# A nanobody against a SUI1 family translation initiation factor

The surface covered by this nanobody was largely helical, with hydrophobic side chains set among lysines and acidic residues, and loops at its margins. It belonged to a translation initiation factor SUI1 family protein from Chloroflexota.

Target sequence: MSNNKTVWSSEEGDLRKKQSASHTKSLPPQQQTIYLHRETSGRNGTPVSLVKNLVLSAEDMKALAKKLKQQCGTGGTIKDGVIEIQGEHRQKIAEILMKLGYKVKIAGG

Starting nanobody sequence: EVQLLESGGGEVQPGGSLRLSCAASGFTLSDDSTHWYRQAPGKQREWVSTIFLKDMIFYASSVKGRFTISRDNAKNTLYLQMSSLRAEDTAVYYCAKVDFSKETLTITPYWGQGTLVTVKP

Computed backbone of the complex, before any changes:
Amino acid sequence: MSNNKTVWSSEEGDLRKKQSASHTKSLPPQQQTIYLHRETSGRNGTPVSLVKNLVLSAEDMKALAKKLKQQCGTGGTIKDGVIEIQGEHRQKIAEILMKLGYKVKIAGG
Amino acid sequence: EVQLLESGGGEVQPGGSLRLSCAASGFTLSDDSTHWYRQAPGKQREWVSTIFLKDMIFYASSVKGRFTISRDNAKNTLYLQMSSLRAEDTAVYYCAKVDFSKETLTITPYWGQGTLVTVKP
Repeated sequence: MSNNKTVWSSEEGDLRKKQSASHTKSLPPQQQTIYLHRETSGRNGTPVSLVKNLVLSAEDMKALAKKLKQQCGTGGTIKDGVIEIQGEHRQKIAEILMKLGYKVKIAGG
Repeated sequence: EVQLLESGGGEVQPGGSLRLSCAASGFTLSDDSTHWYRQAPGKQREWVSTIFLKDMIFYASSVKGRFTISRDNAKNTLYLQMSSLRAEDTAVYYCAKVDFSKETLTITPYWGQGTLVTVKP
């Protein structure tokens, strides 16, 4: 049982779902720039905040997505290595990521 | 005011263990992300490990499986348990915090003064 935590930075548990994010192990936040995009969902035009260019293992990606959903108080999913958070939350997501050590750029659109 | 104070450095034999501490004030460790960095003589400072909030932990590949980051929320203290130490782990170790300013939309790093770890040849 126990130490699944050892997967957070290693090659086992690697994701290869997203080209830039899943090709390698989790990279340190200090070495990455994250792009936050806004899209309008094809349904009803509901905004969705997209977190792009994450290089994280599957386990770390899930953990980050869970934290973002909790802090934004909404739902979300992971699709092709991109975390999707329902609603317009790019500013709050940027704050969380920057405190983790990421460089973050908020993009239009 | 954010302050970070490292301790626990010293001399060890190869294969030995050492536990570093970082006493934090001016912020709550459990609400933030905190980091260990190190700087070997003549080299640039390099990232070692990060703990984010409660359960998100990252390690540099050079230390994975040998170092464990943790914290004690009651003491507001960050730890780095180092084992299987090697000569290349000789460095001044720093704890660090990164803050975000909504006013300037920029980040500000805070560093401790460092604690020296020497792994004897």

All structures and effects described here were computed with a structural model and, though plausible, have not been verified by experiment.

At the outset, the nanobody's CDR2 loop lay against target residues including Lys67, Ile96 and Leu100. CDR3 reached the target's Glu95 and Met98, and the framework met its Pro28 and Gln30. Each step changed the incumbent, the best nanobody so far, and was judged against it. Numbering is sequential along each chain and follows no antibody scheme.

## 1. Positions 53 and 107

Changing Leu53 to Asp and Ile107 to Asn was expected to hurt, and the starting design stayed. Leu53 had rested against target Lys67, and Ile107 against target Met98. Both nonpolar side chains became polar, but the variant could not be placed reliably, so neither change could be singled out.

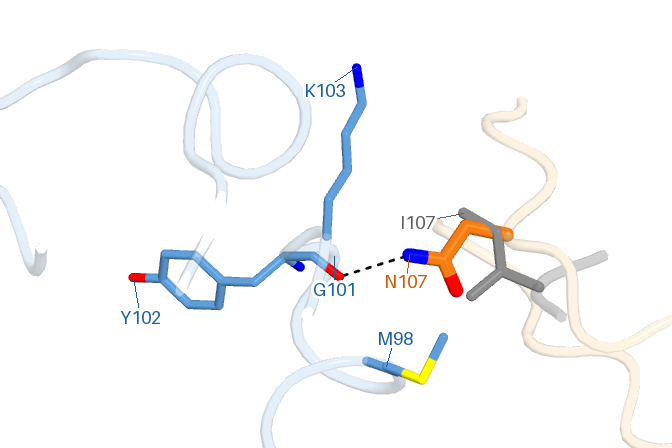
Ile107 to Asn, with the old side chain gray, the new one orange, and target Met98, Gly101, Tyr102 and Lys103 blue. The close-ups each come from a single predicted structure, whose polar contacts are dashed; the description keeps to bonds found in a majority of the models.

## 2. Position 52

Phe52 to Trp left predicted stability about the same and was not kept. The larger ring preserved contact with target Ile96 and Leu100 and also reached Lys67. However, the nanobody shifted and its Lys102 stopped packing against target Glu95, perhaps offsetting the gain.

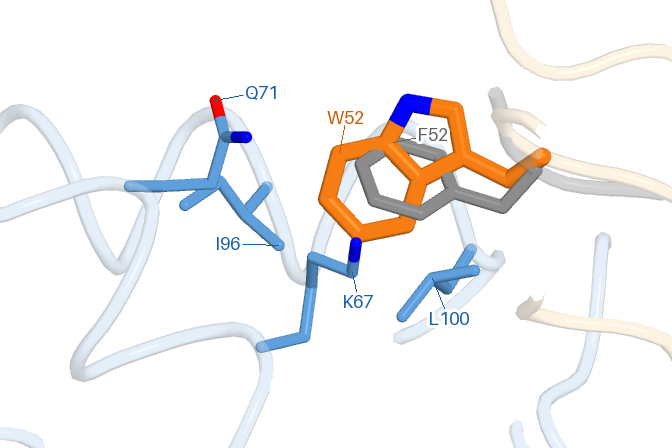
Phe52 to Trp near target Lys67, Gln71, Ile96 and Leu100, with the old binder laid onto the new pose.

## 3. Positions 53 and 58

Together, Leu53 to Glu and Phe58 to Tyr were predicted to destabilize the complex, and both were dropped. In the incumbent, Leu53 met target Lys67, while Phe58 lay against target Leu56 and Asp60. No dependable pose emerged to show whether the new charge or the added hydroxyl was responsible.

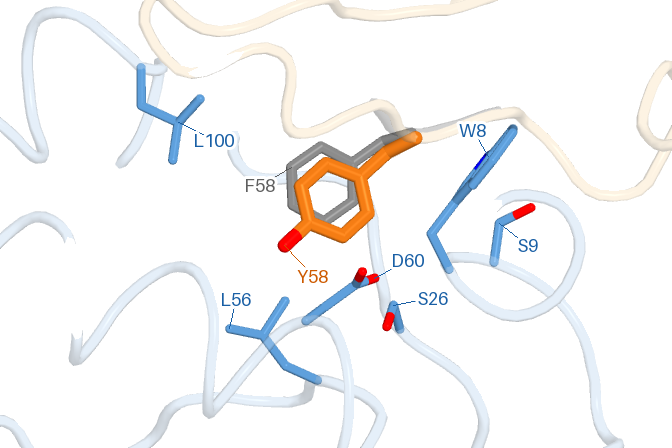
Phe58 to Tyr, overlaid on the earlier pose, near target Ser26, Leu56, Asp60 and Leu100.

## 4. Positions 56 and 107

Met56 to Leu with Ile107 to Asn was predicted to stabilize the complex greatly, and this variant became the incumbent. Where Met56 had touched target Leu64, the branched leucine also reached Ala63 and Leu100. Asn107 exchanged packing against target Met98 for hydrogen bonds to the backbone of Met98, Gly101 and Tyr102, and rested on Gly101.

The pose shifted too. Binder Phe52 gained contact with target Lys99, and binder Lys64 paired with target Glu59. Binder Asp32 lost its salt bridge to target Lys99, and binder Trp47 left target Gln30. Fuller hydrophobic packing and an amide suited to exposed backbone may both have contributed, but their shares could not be separated.

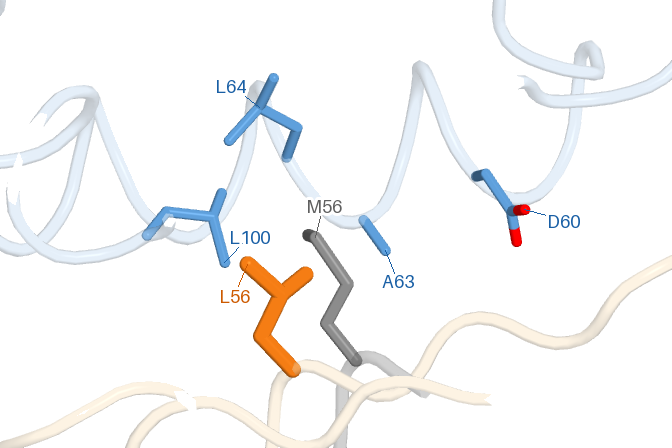
Met56 to Leu beside target Asp60, Ala63, Leu64 and Leu100.

## 5. Position 107

The change of Asn107 to Arg was expected to hurt, so asparagine remained. Arginine lay against target Met98 and Tyr102 but hydrogen-bonded only to the backbone of Gly101, and binder Phe100 lost contact with target Lys99. A short polar group apparently matched this backbone better than a long charged one.

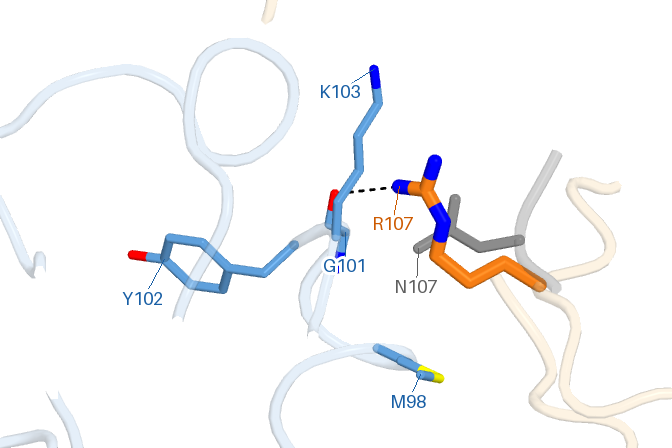
Asn107 to Arg beside target Met98, Gly101, Tyr102 and Lys103.

## 6. Position 52

Phe52 to Val was predicted to destabilize the complex severely and was discarded. The ring had spanned target Ile96, Lys99 and Leu100, whereas valine reached only Leu100. Binder Leu56 also lost target Leu100, and the salt bridge from binder Lys64 to target Glu59 disappeared, suggesting that the ring supported contacts beyond its own.

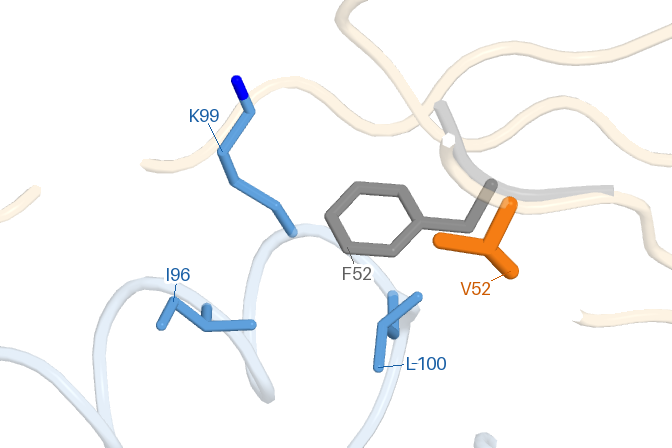
Phe52 to Val with target Ile96, Lys99 and Leu100.

## 7. Positions 53 and 56

Combining Leu53 to Ile with Leu56 to Ala was expected to hurt badly, and the incumbent stood. Leu53 had contacted target Lys67, and binder Leu56 had nestled among target Ala63, Leu64 and Leu100. Alanine may have been too small for that site, but the paired change and an uncertain pose left the cause open.

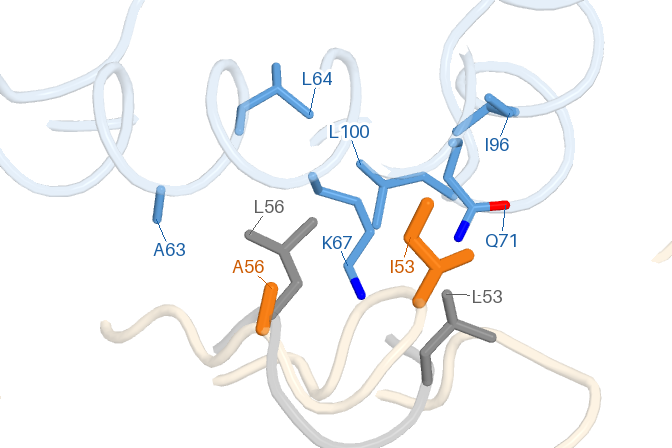
Leu53 to Ile and Leu56 to Ala, overlaid on the earlier pose, near target Ala63, Leu64, Lys67 and Leu100.

## 8. Position 109

Pro109 to Leu was expected to help and was carried forward. This CDR3 proline had made no consistent contact, while leucine reached target Gln30. A polar residue such as glutamine still offers methylene groups for packing, and the added contact seemingly outweighed a lost hydrogen bond from binder Ser33 to the backbone of target Lys99.

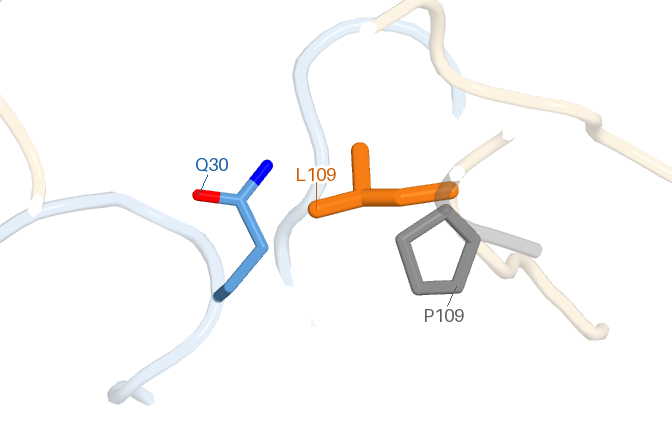
Pro109 to Leu beside target Gln30.

## 9. Position 52

With Phe52 to Lys, the prediction was a strongly destabilized complex, and phenylalanine stayed. The variant had no trustworthy pose. A likely difficulty was placing a positive charge where the ring had covered the target's hydrophobic Ile96 and Leu100, next to its positively charged Lys99.

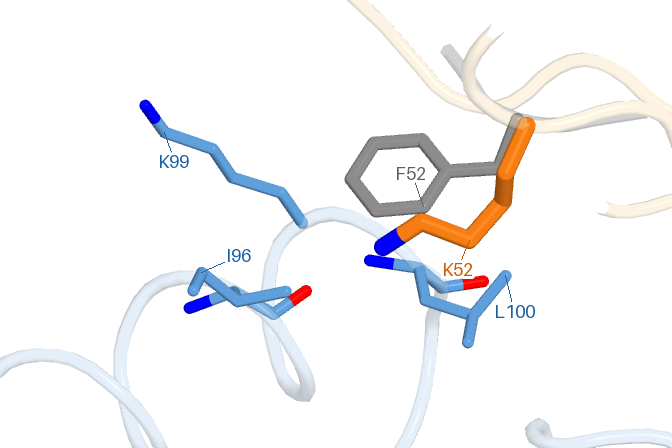
Phe52 to Lys, overlaid on the earlier pose, near target Ile96, Lys99 and Leu100.

## 10. Position 105

Leu105 to Trp was expected neither to help nor to hurt, leaving the incumbent in place. The CDR3 leucine had only grazed target Met98, while the indole spread across Ala94, Glu95 and Met98. Binder Phe100 lost contact with target Glu95, so packing may have been redistributed more than increased.

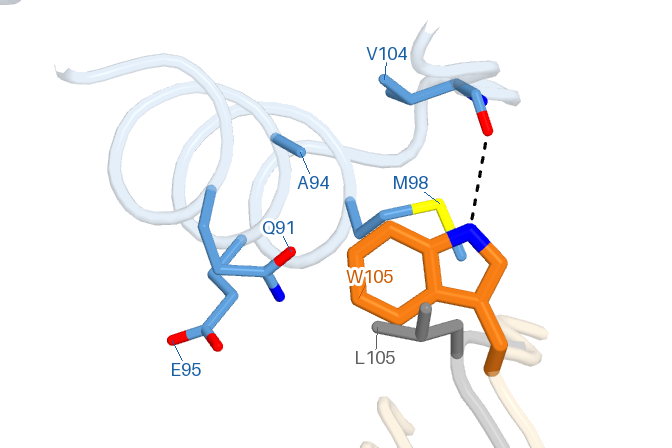
Leu105 to Trp with target Gln91, Ala94, Glu95, Met98 and Val104.

## 11. Positions 33, 50 and 102

Ser33 to Met, Thr50 to Ile and Lys102 to His were together predicted to destabilize the complex sharply, and none was kept. Ser33 had touched target Leu100 and hydrogen-bonded to its backbone, Thr50 had brushed target Pro29 and Leu100, and Lys102 had formed a salt bridge with target Glu95. Crowding or lost polar bonds could have been responsible, but no reliable pose distinguished them.

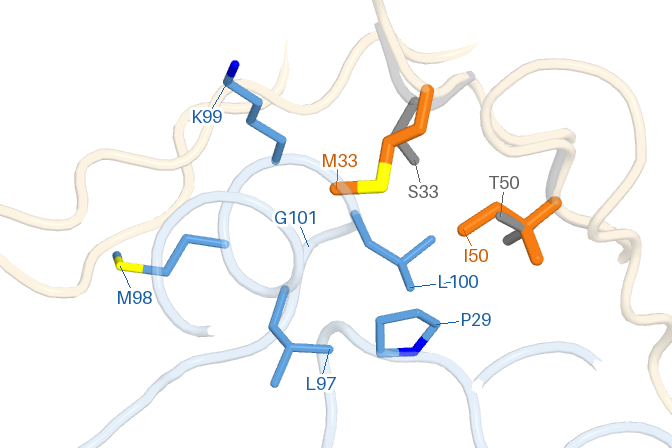
Ser33 to Met and Thr50 to Ile, overlaid on the earlier pose, near target Pro29, Lys99 and Leu100.

## 12. Positions 35, 105 and 107

This step combined His35 to Gln, Leu105 to Val and Asn107 to Ser; it was expected to hurt greatly and was set aside. In CDR1, Gln35 lost histidine's hydrogen bond to target Gln30. Ser107 retained the bond to the backbone of target Met98 but not Tyr102, and binder Phe100 left target Glu95. Packing of Val105 against target Met98, and of binder Val98 against target Leu100, apparently did not compensate. No single change could be blamed.

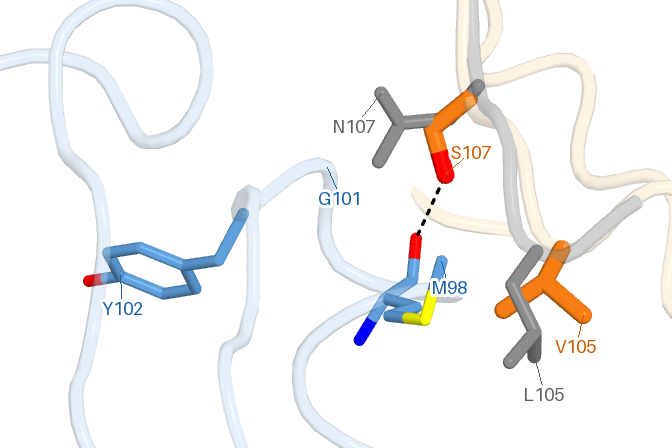
Asn107 to Ser and Leu105 to Val near target Met98, Gly101 and Tyr102, with the old binder laid onto the new pose.

## 13. Position 53

On its own, Leu53 to Asp made no appreciable difference to predicted stability and was not adopted. Packing against target Lys67 and Gln71 gave way to a salt bridge with Lys67, but binder Asp55 lost its bridge to that lysine, suggesting an even trade. Binder Phe52 also reached target Lys67, and binder Ser33 moved its hydrogen bond from the backbone of target Leu100 to that of Lys99.

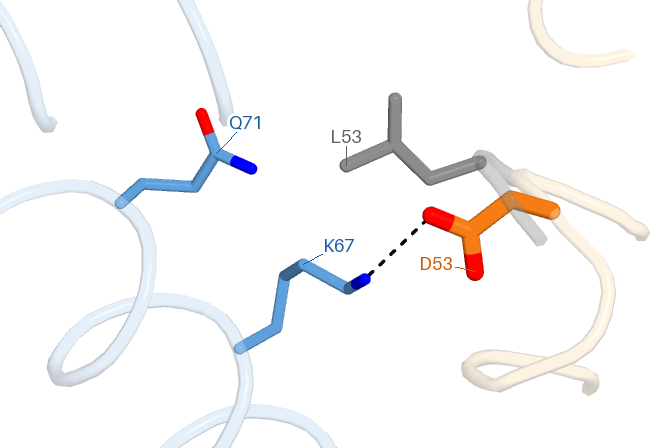
Leu53 to Asp beside target Lys67 and Gln71.

## 14. Position 52

Changing Phe52 to Leu was predicted to destabilize the complex, so the ring was retained. Leucine touched target Pro29 and Leu100 but missed Ile96 and Lys99, and binder Ser61 lost contact with target Lys25. Hydrophobicity alone seemed insufficient without the breadth of an aromatic ring.

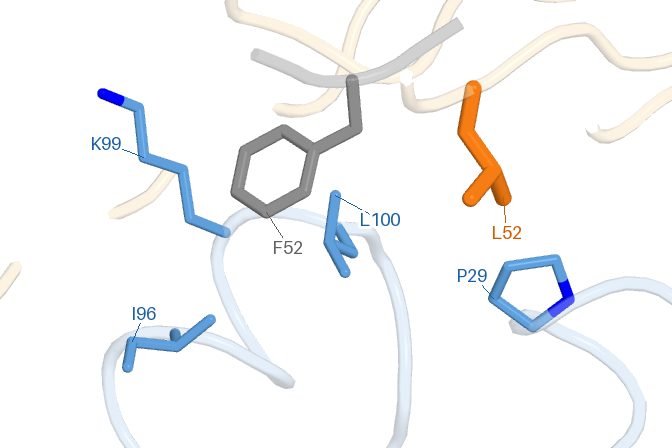
Phe52 to Leu with target Pro29, Ile96, Lys99 and Leu100.

## 15. Positions 53 and 107

Leu53 to Tyr with Asn107 to Thr was expected to be roughly neutral, and the incumbent held. Tyrosine kept leucine's contacts with target Lys67 and Gln71. Threonine bonded to the backbone of target Met98 and rested against Gly101, but lost the bond to Tyr102. Binder Ser33 regained its bond to the backbone of target Lys99, possibly balancing that loss.

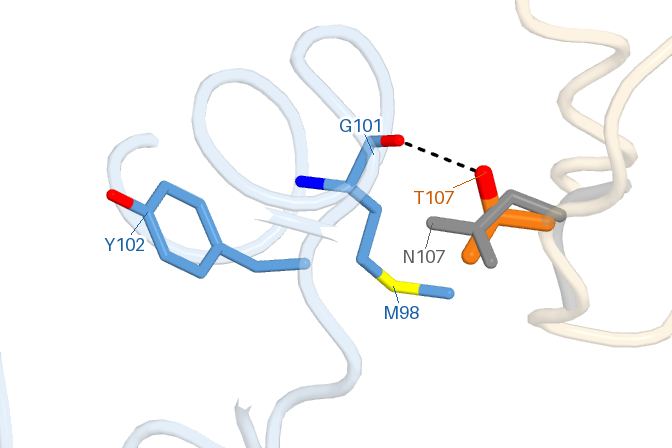
Asn107 to Thr beside target Met98, Gly101 and Tyr102.

## 16. Position 109

After Leu109 to Met, predicted stability was essentially unchanged, and leucine stayed. Both side chains lay against target Gln30, so either flexible or branched nonpolar chemistry appeared adequate. A restored hydrogen bond from binder Ser33 to the backbone of target Lys99 brought no evident advantage.

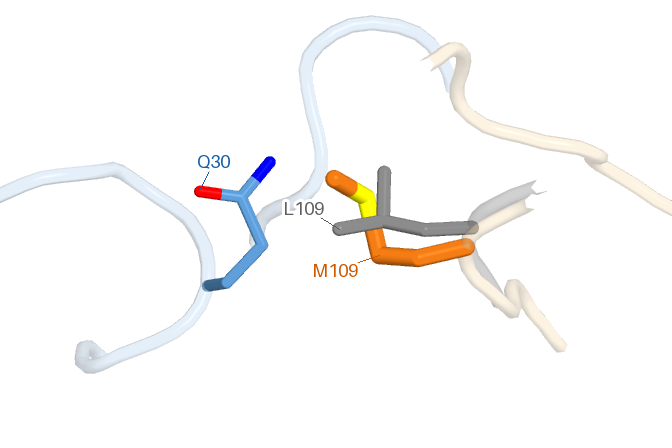
Leu109 to Met beside target Gln30.

## 17. Positions 53, 56 and 105

Leu53 to Asp, Leu56 to Val and Leu105 to Trp were jointly predicted to stabilize the complex, giving a new incumbent. Asp53 formed a salt bridge with target Lys67, and this time binder Asp55 kept its own. Val56 leaned on the same lysine, giving up leucine's contacts with target Ala63, Leu64 and Leu100. Trp105 covered target Ala94, Glu95 and Met98. Elsewhere, binder Ser33 gained hydrogen bonding to the backbone of target Lys99, and binder Asn107 settled against target Met98.

Asp53 and Trp105 had each been neutral alone, so the benefit presumably came from Val56 or from the combination; valine was never tried separately.

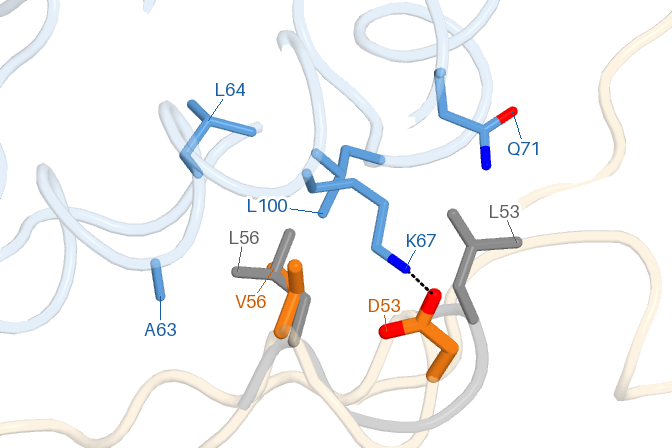
Leu56 to Val and Leu53 to Asp with target Ala63, Leu64, Lys67, Gln71 and Leu100.

## 18. Positions 35 and 58

His35 to Ser with Phe58 to Asn was expected to hurt severely, and neither was retained. His35 had hydrogen-bonded to target Gln30, and Phe58 had covered target Leu56 and Asp60. The smaller replacements may have fallen short of these partners, although the variant's placement was too uncertain to tell.

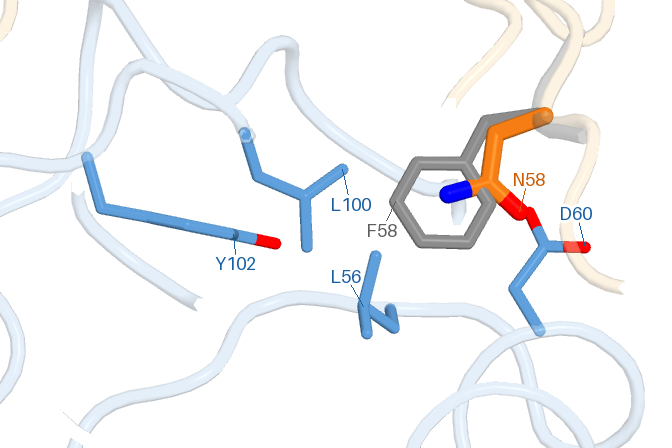
Phe58 to Asn, overlaid on the earlier pose, near target Leu56, Asp60, Leu100 and Tyr102.

## The resulting design and the target's preferences

The best design came from step 17, with a confidently modelled interface and a complex predicted to be far more stable than the starting one. Its net changes were Leu53 to Asp, Met56 to Val, Leu105 to Trp, Ile107 to Asn and Pro109 to Leu.

Final nanobody sequence: EVQLLESGGGEVQPGGSLRLSCAASGFTLSDDSTHWYRQAPGKQREWVSTIFDKDVIFYASSVKGRFTISRDNAKNTLYLQMSSLRAEDTAVYYCAKVDFSKETWTNTLYWGQGTLVTVKP

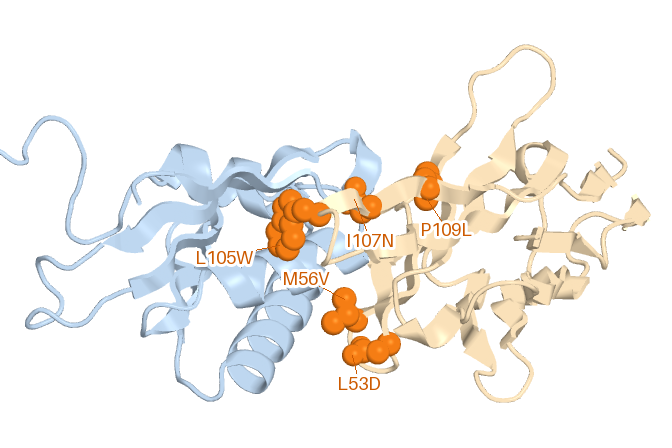
The whole final complex, with the target pale blue, the binder pale orange and side chains that differ from the start as orange spheres.

The predictions most clearly favored an aromatic ring at binder position 52, over target Ile96 and Leu100. At 107 they favored a short polar side chain bonding to the target backbone around Met98, with asparagine retained and threonine tolerated in a paired change. At 109, leucine or methionine suited target Gln30. Asp53 and Val56 around target Lys67, with Trp105 over target Ala94, Glu95 and Met98, were favored as a set.

The predictions argued against smaller aliphatic residues or lysine at 52, and against arginine at 107. Less certainly, because the evidence came from combined changes, they favored avoiding alanine at 56 and preserving the binder's surrounding contacts: small, polar Ser33 at the backbone of target Lys99 and Leu100, hydrogen-bonding His35 at target Gln30, aromatic Phe58 over target Leu56, and positive Lys102 opposite target Glu95.